The target is a bacterial glutaredoxin domain-containing protein.

Target sequence, whose residues are written without a prefix: MTRGVDEIYVAKGKKAVHLDLKASRPGKAELLALLLGPTGGLRAPTLRVGRTLLVGFNEEAYAKILK

Starting antibody Fv, with the heavy (H:) and light (L:) chains each numbered sequentially: VH: QVQLPESGPRLVKPSETLSLTCSVSGESDDDDLYLWTWIRQHPGKGLEWIGNILSDGKTYYSPSLKTRLTISIDTSKNQFYLRLNSATAADTAVYYCARIELDTEREGQVSLIISVWGQGTTVTVSS VL: DIVMTQSPLSLPVTPGEPASISCRSSQSLLTSNGTNRLDWYLQKPGQSPQLLIYLSSIRFSGVPDRFSGSGSGTYFTLKISRVEAEDVGVYYCMQNLQSPLTFGQGTKVEIK

Backbone model:
Amino acid sequence: MTRGVDEIYVAKGKKAVHLDLKASRPGKAELLALLLGPTGGLRAPTLRVGRTLLVGFNEEAYAKILK
Amino acid sequence: QVQLPESGPRLVKPSETLSLTCSVSGESDDDDLYLWTWIRQHPGKGLEWIGNILSDGKTYYSPSLKTRLTISIDTSKNQFYLRLNSATAADTAVYYCARIELDTEREGQVSLIISVWGQGTTVTVSS
Amino acid sequence: DIVMTQSPLSLPVTPGEPASISCRSSQSLLTSNGTNRLDWYLQKPGQSPQLLIYLSSIRFSGVPDRFSGSGSGTYFTLKISRVEAEDVGVYYCMQNLQSPLTFGQGTKVEIK
């Protein structure tokens, strides 16, 4: 678990996948793979806002977390 | 604290397979996310990334090497491996294994950093 | 591939004087959230590389404050405000925006 992160939003096209790490935790390798693009680099953009991690750009997730 | 010694044959004949082992030891933070990587340094030249592996075996390879390249991991032994087929003189280099970690400590700023390197092992490809 | 070009390739220095190394990328390293995915490494003689600076300007833990990084987009600079004898070695910039990860060709810093 990244320290101090409670939830992750992962952009999947126009949709975002939400993971609540307090409710359910994927394994470390699975979690890390969600942050990586198809070639294994950290997705861009990826940013931390408080206890939330935003992976990739998703307009709805940004509007919800950054409002 | 974390150490990553590389081991394997130092002399490889052309066309044979270059094989190296990275042995991971020392304490790590249970909250951290890690990738394991191989990087090489050619004589008198810069550094070249080879590939990454996650603890579940998922790999990402440099496009220039991927047709000859296999990286694997055995978490029960705390080891990961490099196998490069059909070696040529161009594969002569110092080979490093290293640990990449995800840094999310700063607000807004997220990065993958190569925080720990092995000591390196020289492999010579020569007849 | 993103090509990383360093200048100069050789940098003789006098201890106590400042030093500056530049790094240029063939594509912008700036992400939409305002960070540049550019790192600096030092390889001292006979040693493995070690991280100095990440995200263009953040010093890694234990790195002395005489090291600083700056720049954005395609042009970046590493500065040493007062060079010390222990600072000799080869300095590399690296981009981690796109696979494959790519390094500059290195800048050898040595005492003249």

All structures and binding outcomes here are computational estimates, and none has been measured.

The first design makes the replacement H:L35M in CDR-H1, and predicted affinity increases. The leucine touches L32 in the target's helix, while the methionine also reaches L36 just beyond it. A longer, flexible side chain probably covers this hydrophobic patch more fully. Elsewhere, H:D31 gains contact with R3 and H:T104 with L53, though H:L54 loses L32. This design becomes the running best.

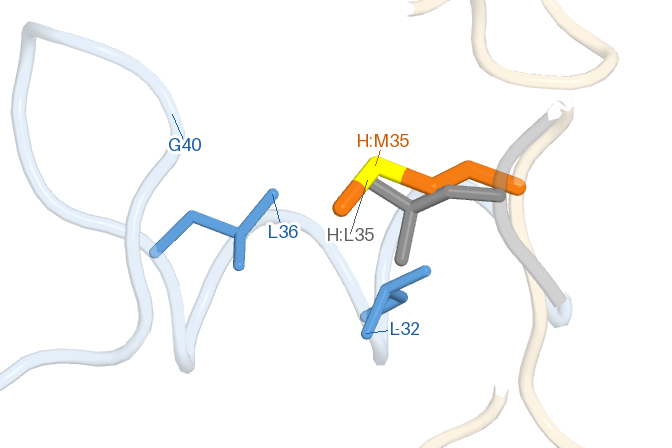
H:L35M near target L32, L36 and G40, with the old side chain in gray, the new one in orange and target residues in blue. In every panel, a dashed line is a polar contact in that particular model; a bond that most other predictions lack is treated as absent in the text.

H:D56N in CDR-H2 leaves predicted affinity about the same. Aspartate and asparagine both rest against A29, a small nonpolar residue with no use for a negative charge. Farther off, the salt bridge from H:E105 to R3 disappears at no evident cost. The running best keeps its aspartate.

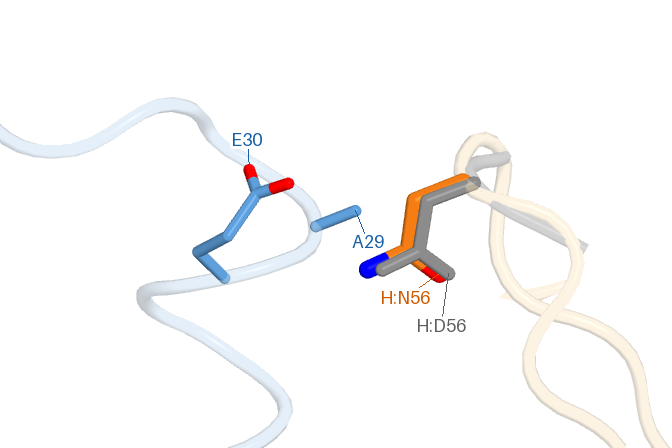
H:D56N near target A29 and E30.

The next design combines H:D29E, H:E105D and L:S99T, with no clear change in predicted binding. Both acidic replacements give up salt bridges to R3: the longer H:E29 only grazes K28, and the shorter H:D105 has no lasting contact. H:D31 also loses its hold on M1, T2 and R3. In CDR-L3, however, the new threonine adds hydrogen bonding to the backbone and side chain of T39, and a few nonpolar contacts form elsewhere. Gains and losses may cancel, and none of these replacements is carried forward.

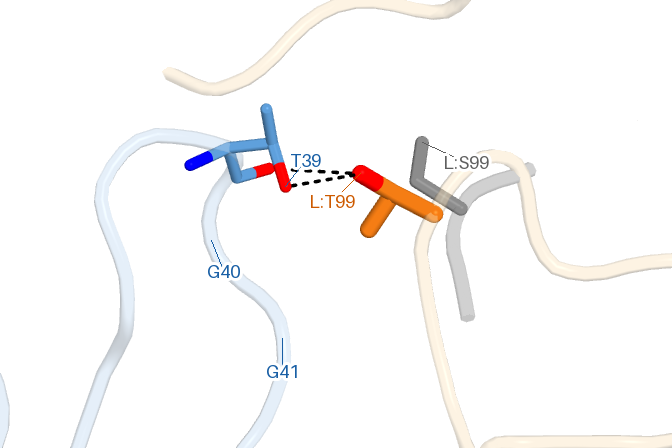
L:S99T near target T39, G40 and G41.

Together, H:D32S, H:Y34N and H:L112E are predicted to impair binding. H:32 trades a hydrogen bond to the M1 backbone for a backbone-mediated one with K28, while H:34 stays marginal to L32. In CDR-H3, the glutamate keeps the leucine's contact with L42 and bonds to its backbone, but puts a charge beside a hydrophobic side chain. H:M35 also loses L32, although H:L54 regains it, and both H:D31 and H:L33 lose contacts with T2. The cost could come from partly burying the charge or from disturbing CDR-H1; this design cannot separate them. The running best stands.

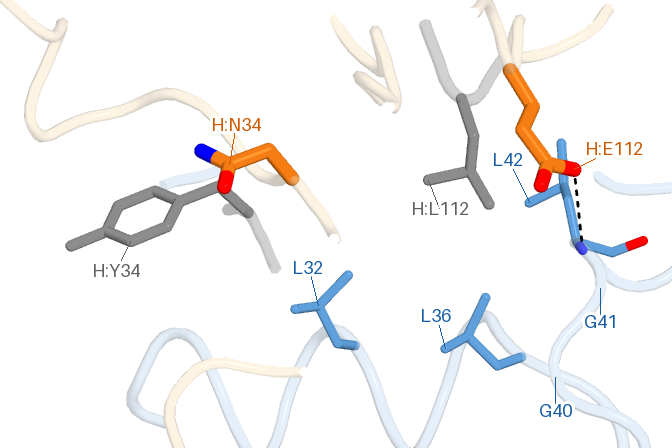
H:L112E and H:Y34N near target L32, L36, G40, G41 and L42.

With H:Y34F alone, predicted affinity holds steady. Either ring only brushes L32, so removing the hydroxyl seems to take nothing from the interface. The tyrosine stays.

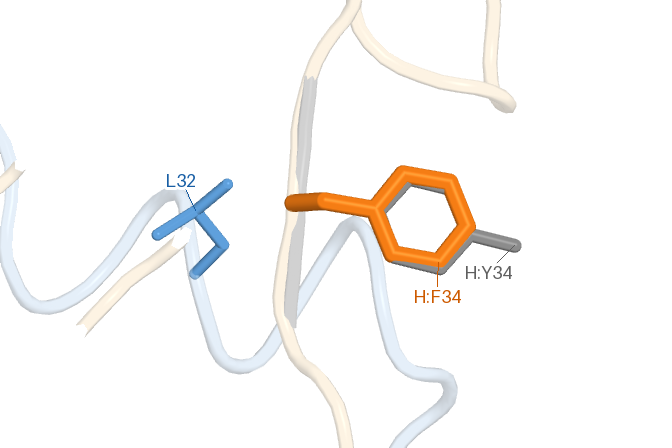
H:Y34F near target L32.

L:N33M in CDR-L1 makes little difference to predicted binding. The asparagine lies against P45 and L47 and hydrogen-bonds to the backbone of T46, at the start of a target strand. Methionine cannot keep that bond, but preserves the other contacts and extends to Y62, perhaps an even exchange. The H:E105 salt bridge to R3 is lost as well. The replacement is not kept.

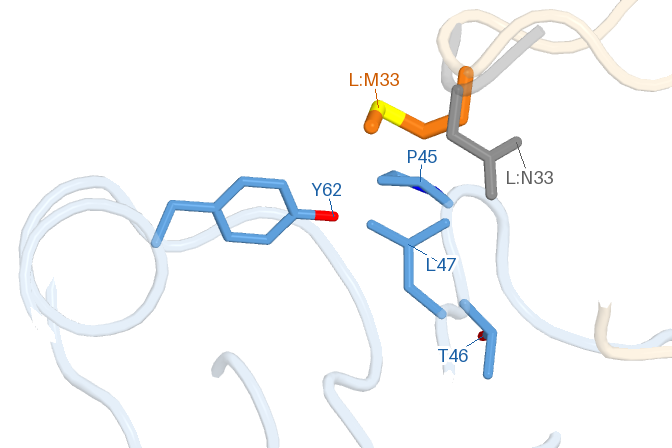
L:N33M near target P45, T46, L47 and Y62.

Replacement L:R37P, also in CDR-L1, leaves predicted affinity essentially unchanged. The arginine hydrogen-bonds to the backbone of L42 and R43 and touches L42 and A44, whereas proline makes no persistent contact. On the heavy chain, new contacts with K28 and L36 accompany lost ones with M1 and R3. The contacts do not readily explain why losing the arginine costs so little. It remains in the running best.

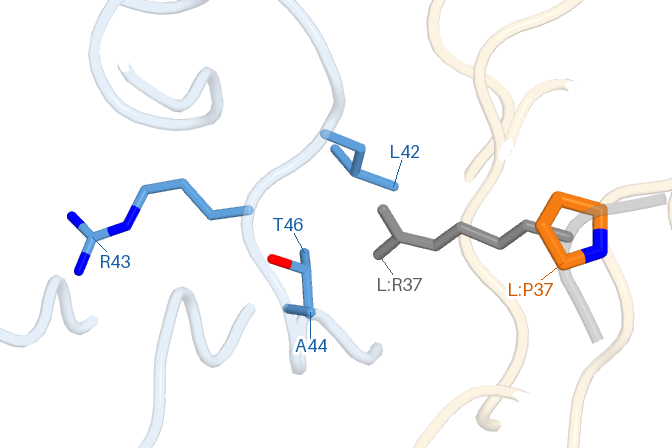
L:R37P near target L42, R43, A44 and T46.

For L:N33L, predicted binding is again level with the running best. Like methionine, leucine keeps P45 and L47 and forfeits the bond to T46, while H:L102 picks up L42. The position appears to accept either a hydrogen-bonding or a purely nonpolar side chain, and the asparagine is retained.

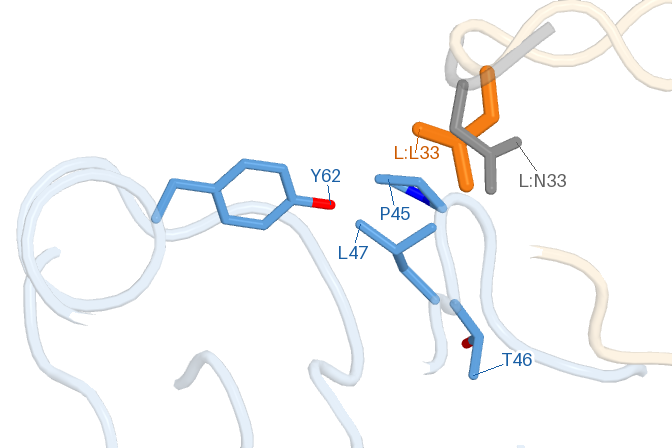
L:N33L near target P45, T46, L47 and Y62.

Predicted affinity decreases with H:L33Y in CDR-H1. The leucine nestles among T2, K28, L31 and L32, where the target's N-terminus meets its helix. Tyrosine gains a hydrogen bond to R25 but loses L32, and nearby H:D31 loses both its backbone pairing with T2 and its contact with R3. The ring is probably too bulky for this site, shifting the loop in a way the new bond cannot repay. The leucine stays.

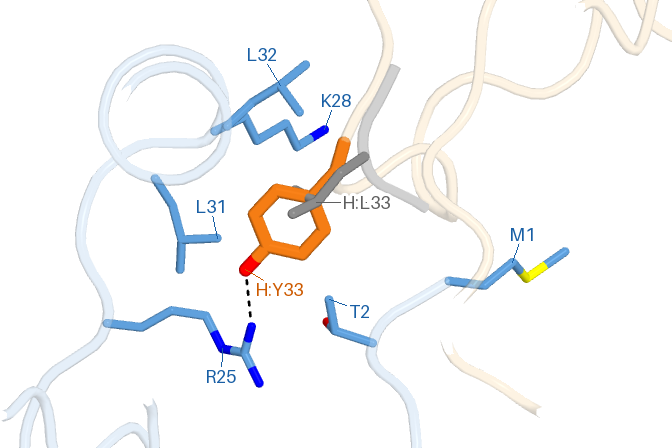
H:L33Y near target M1, T2, R25, K28, L31 and L32.

A design carrying H:D56N, H:Y60F and L:N33D is predicted to improve binding. H:N56 still rests on A29, and L:D33 keeps the asparagine's contacts, including the bond to T46. In CDR-H2, the phenylalanine adds P38 to the tyrosine's contacts with L36, T39 and G40, and H:L54 gains L36. A ring without a hydroxyl may settle more closely against this loop. H:D56N was neutral alone, but neither of the others is tested separately, so the gain belongs to the combination. All three enter the running best.

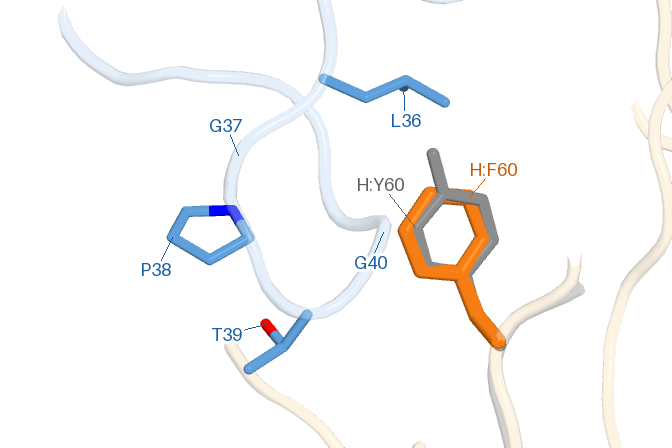
H:Y60F near target L36, G37, P38, T39 and G40.

H:G108Y in CDR-H3 increases predicted affinity. The glycine pairs backbone to backbone with R48 in the target's strand. Tyrosine preserves that pairing and lays its ring against V49, plausibly covering nonpolar surface that glycine cannot reach. The gain comes despite the loss of a salt bridge from H:D31 to R3 and of the contact between H:T104 and L53. This design is now the running best.

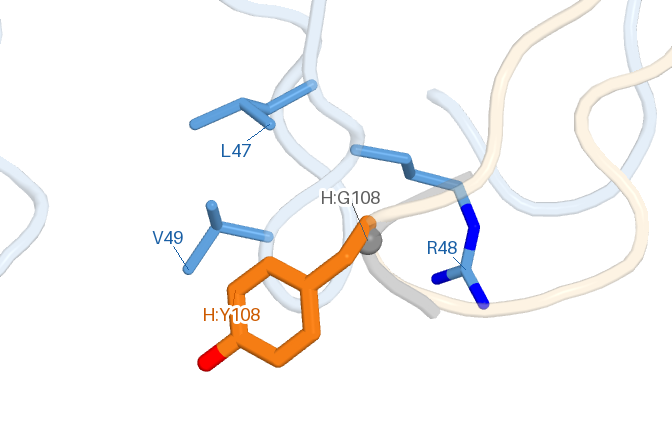
H:G108Y near target L47, R48 and V49.

L:S99R in CDR-L3 has no appreciable effect on predicted binding. Serine touches T39, and arginine extends to G40, but this uncharged stretch offers it no salt bridge. Meanwhile H:Y108 gains L47 and H:V110 loses L42. The serine is kept.

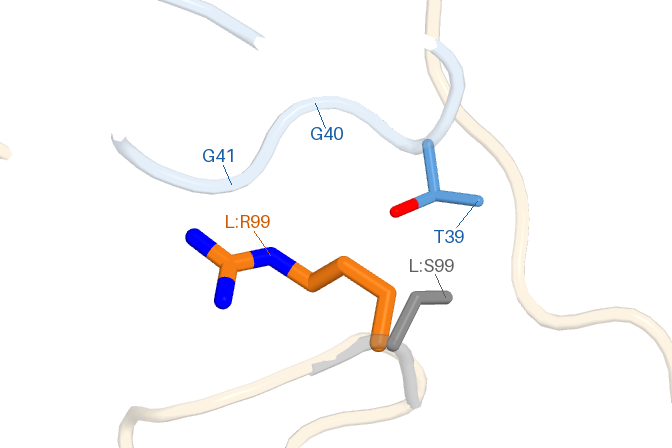
L:S99R near target T39, G40 and G41.

Predicted affinity stays much the same with L:S32L in CDR-L1. The serine skims A44 and P45, and leucine makes firmer contact with P45. That small addition at the rim apparently buries too little to matter, and it is not adopted.

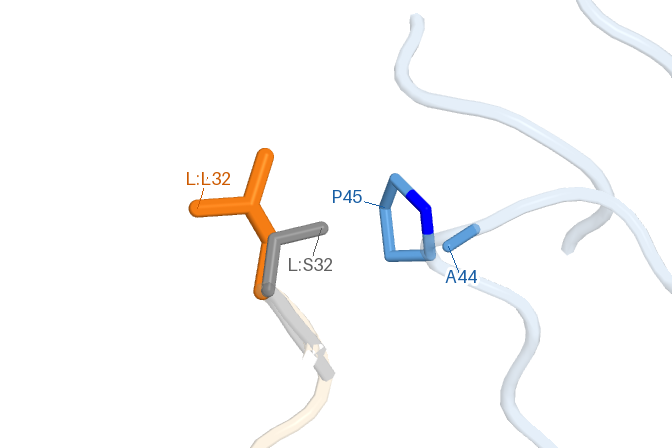
L:S32L near target A44 and P45.

H:Y34V is likewise neutral for predicted binding. Valine remains on the fringe of L32, as the aromatic rings do, suggesting that this side chain contributes little directly. A hydrogen bond appears between H:N56 and E30 without evident benefit. The running best is unchanged.

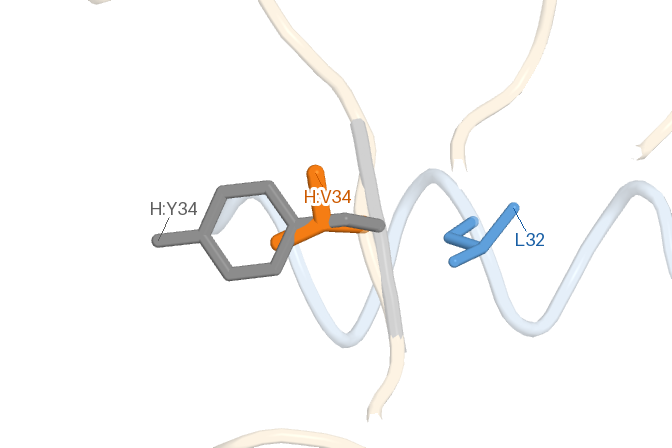
H:Y34V near target L32.

With H:R106W in CDR-H3, predicted affinity shows no real shift. Both side chains make only glancing contact with R48, so exchanging a positive charge for a large ring seems to happen mostly outside the interface. H:V110 gains L53, but the replacement is not carried forward.

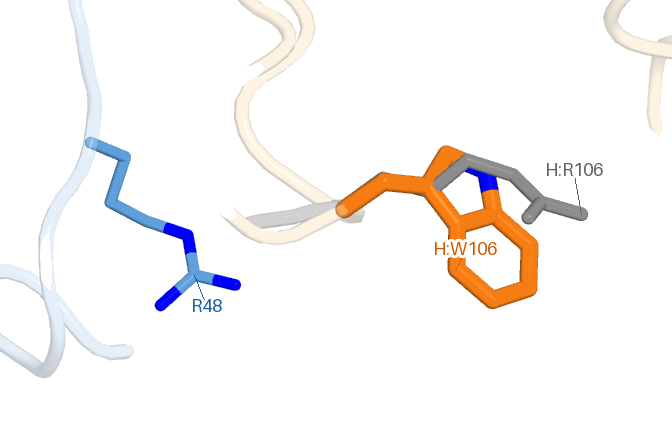
H:R106W near target R48.

H:L112T is predicted neither to improve nor to impair binding. The leucine sits against L42, which the smaller threonine scarcely reaches, and H:V110 loses L42 too. Close contact here therefore seems dispensable, at least when the substitute is uncharged. The running best keeps the leucine.

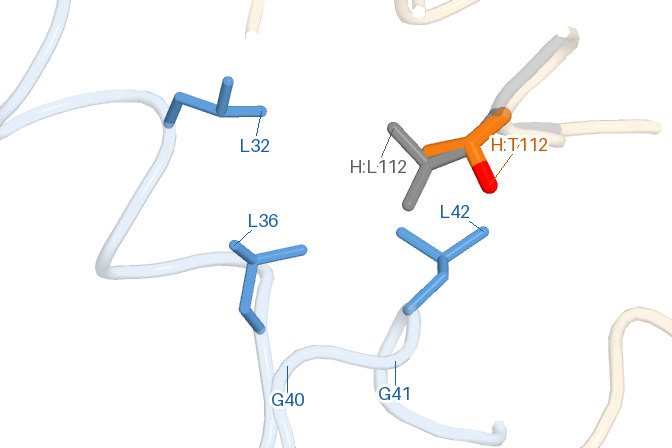
H:L112T near target L32, L36, G40, G41 and L42.

The best design overall carries H:L35M, H:D56N, H:Y60F, H:G108Y and L:N33D. Its predicted affinity is far higher than that of the starting design, and its interface is modelled with confidence.

Final sequence: VH: QVQLPESGPRLVKPSETLSLTCSVSGESDDDDLYMWTWIRQHPGKGLEWIGNILSNGKTFYSPSLKTRLTISIDTSKNQFYLRLNSATAADTAVYYCARIELDTEREYQVSLIISVWGQGTTVTVSS VL: DIVMTQSPLSLPVTPGEPASISCRSSQSLLTSDGTNRLDWYLQKPGQSPQLLIYLSSIRFSGVPDRFSGSGSGTYFTLKISRVEAEDVGVYYCMQNLQSPLTFGQGTKVEIK

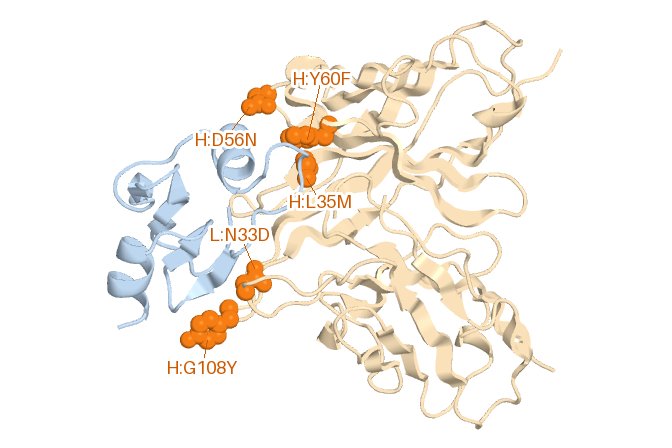
The whole final complex, with the target in pale blue, the binder in pale orange and the side chains that differ from the start as orange spheres.

The predictions favor nonpolar coverage of the target's helix and the loop after it. That means leucine at H:33 against K28, L31 and L32, methionine at H:35 spanning L32 and L36, and leucines at H:54 and H:102 beside A33 and L35. Phenylalanine at H:60 lies over L36, T39 and G40, though its support comes only from a combined design that includes H:N56 and L:D33.

Along the target's strand, the predictions favor keeping the CDR-H3 backbone pairing with R48 and adding side-chain contact, with tyrosine at H:108 against V49 and valine at H:110 across T46 to R48. L:33 accepts polar or nonpolar residues beside P45 and L47. Acidic residues in CDR-H1 complement R3 and R25, but salt bridges to R3 can be lost without a predicted penalty. H:34, H:106, L:32 and L:99 show no benefit from the alternatives tried, and even the hydrogen bonds of L:R37 appear expendable.

The predictions disfavor tyrosine at H:33, despite its extra hydrogen bond, and the combination of H:D32S, H:Y34N and H:L112E, which unsettles CDR-H1 and places a charge against L42. The clearest predicted gains come from extending nonpolar contact while leaving the backbone hydrogen bonds in place.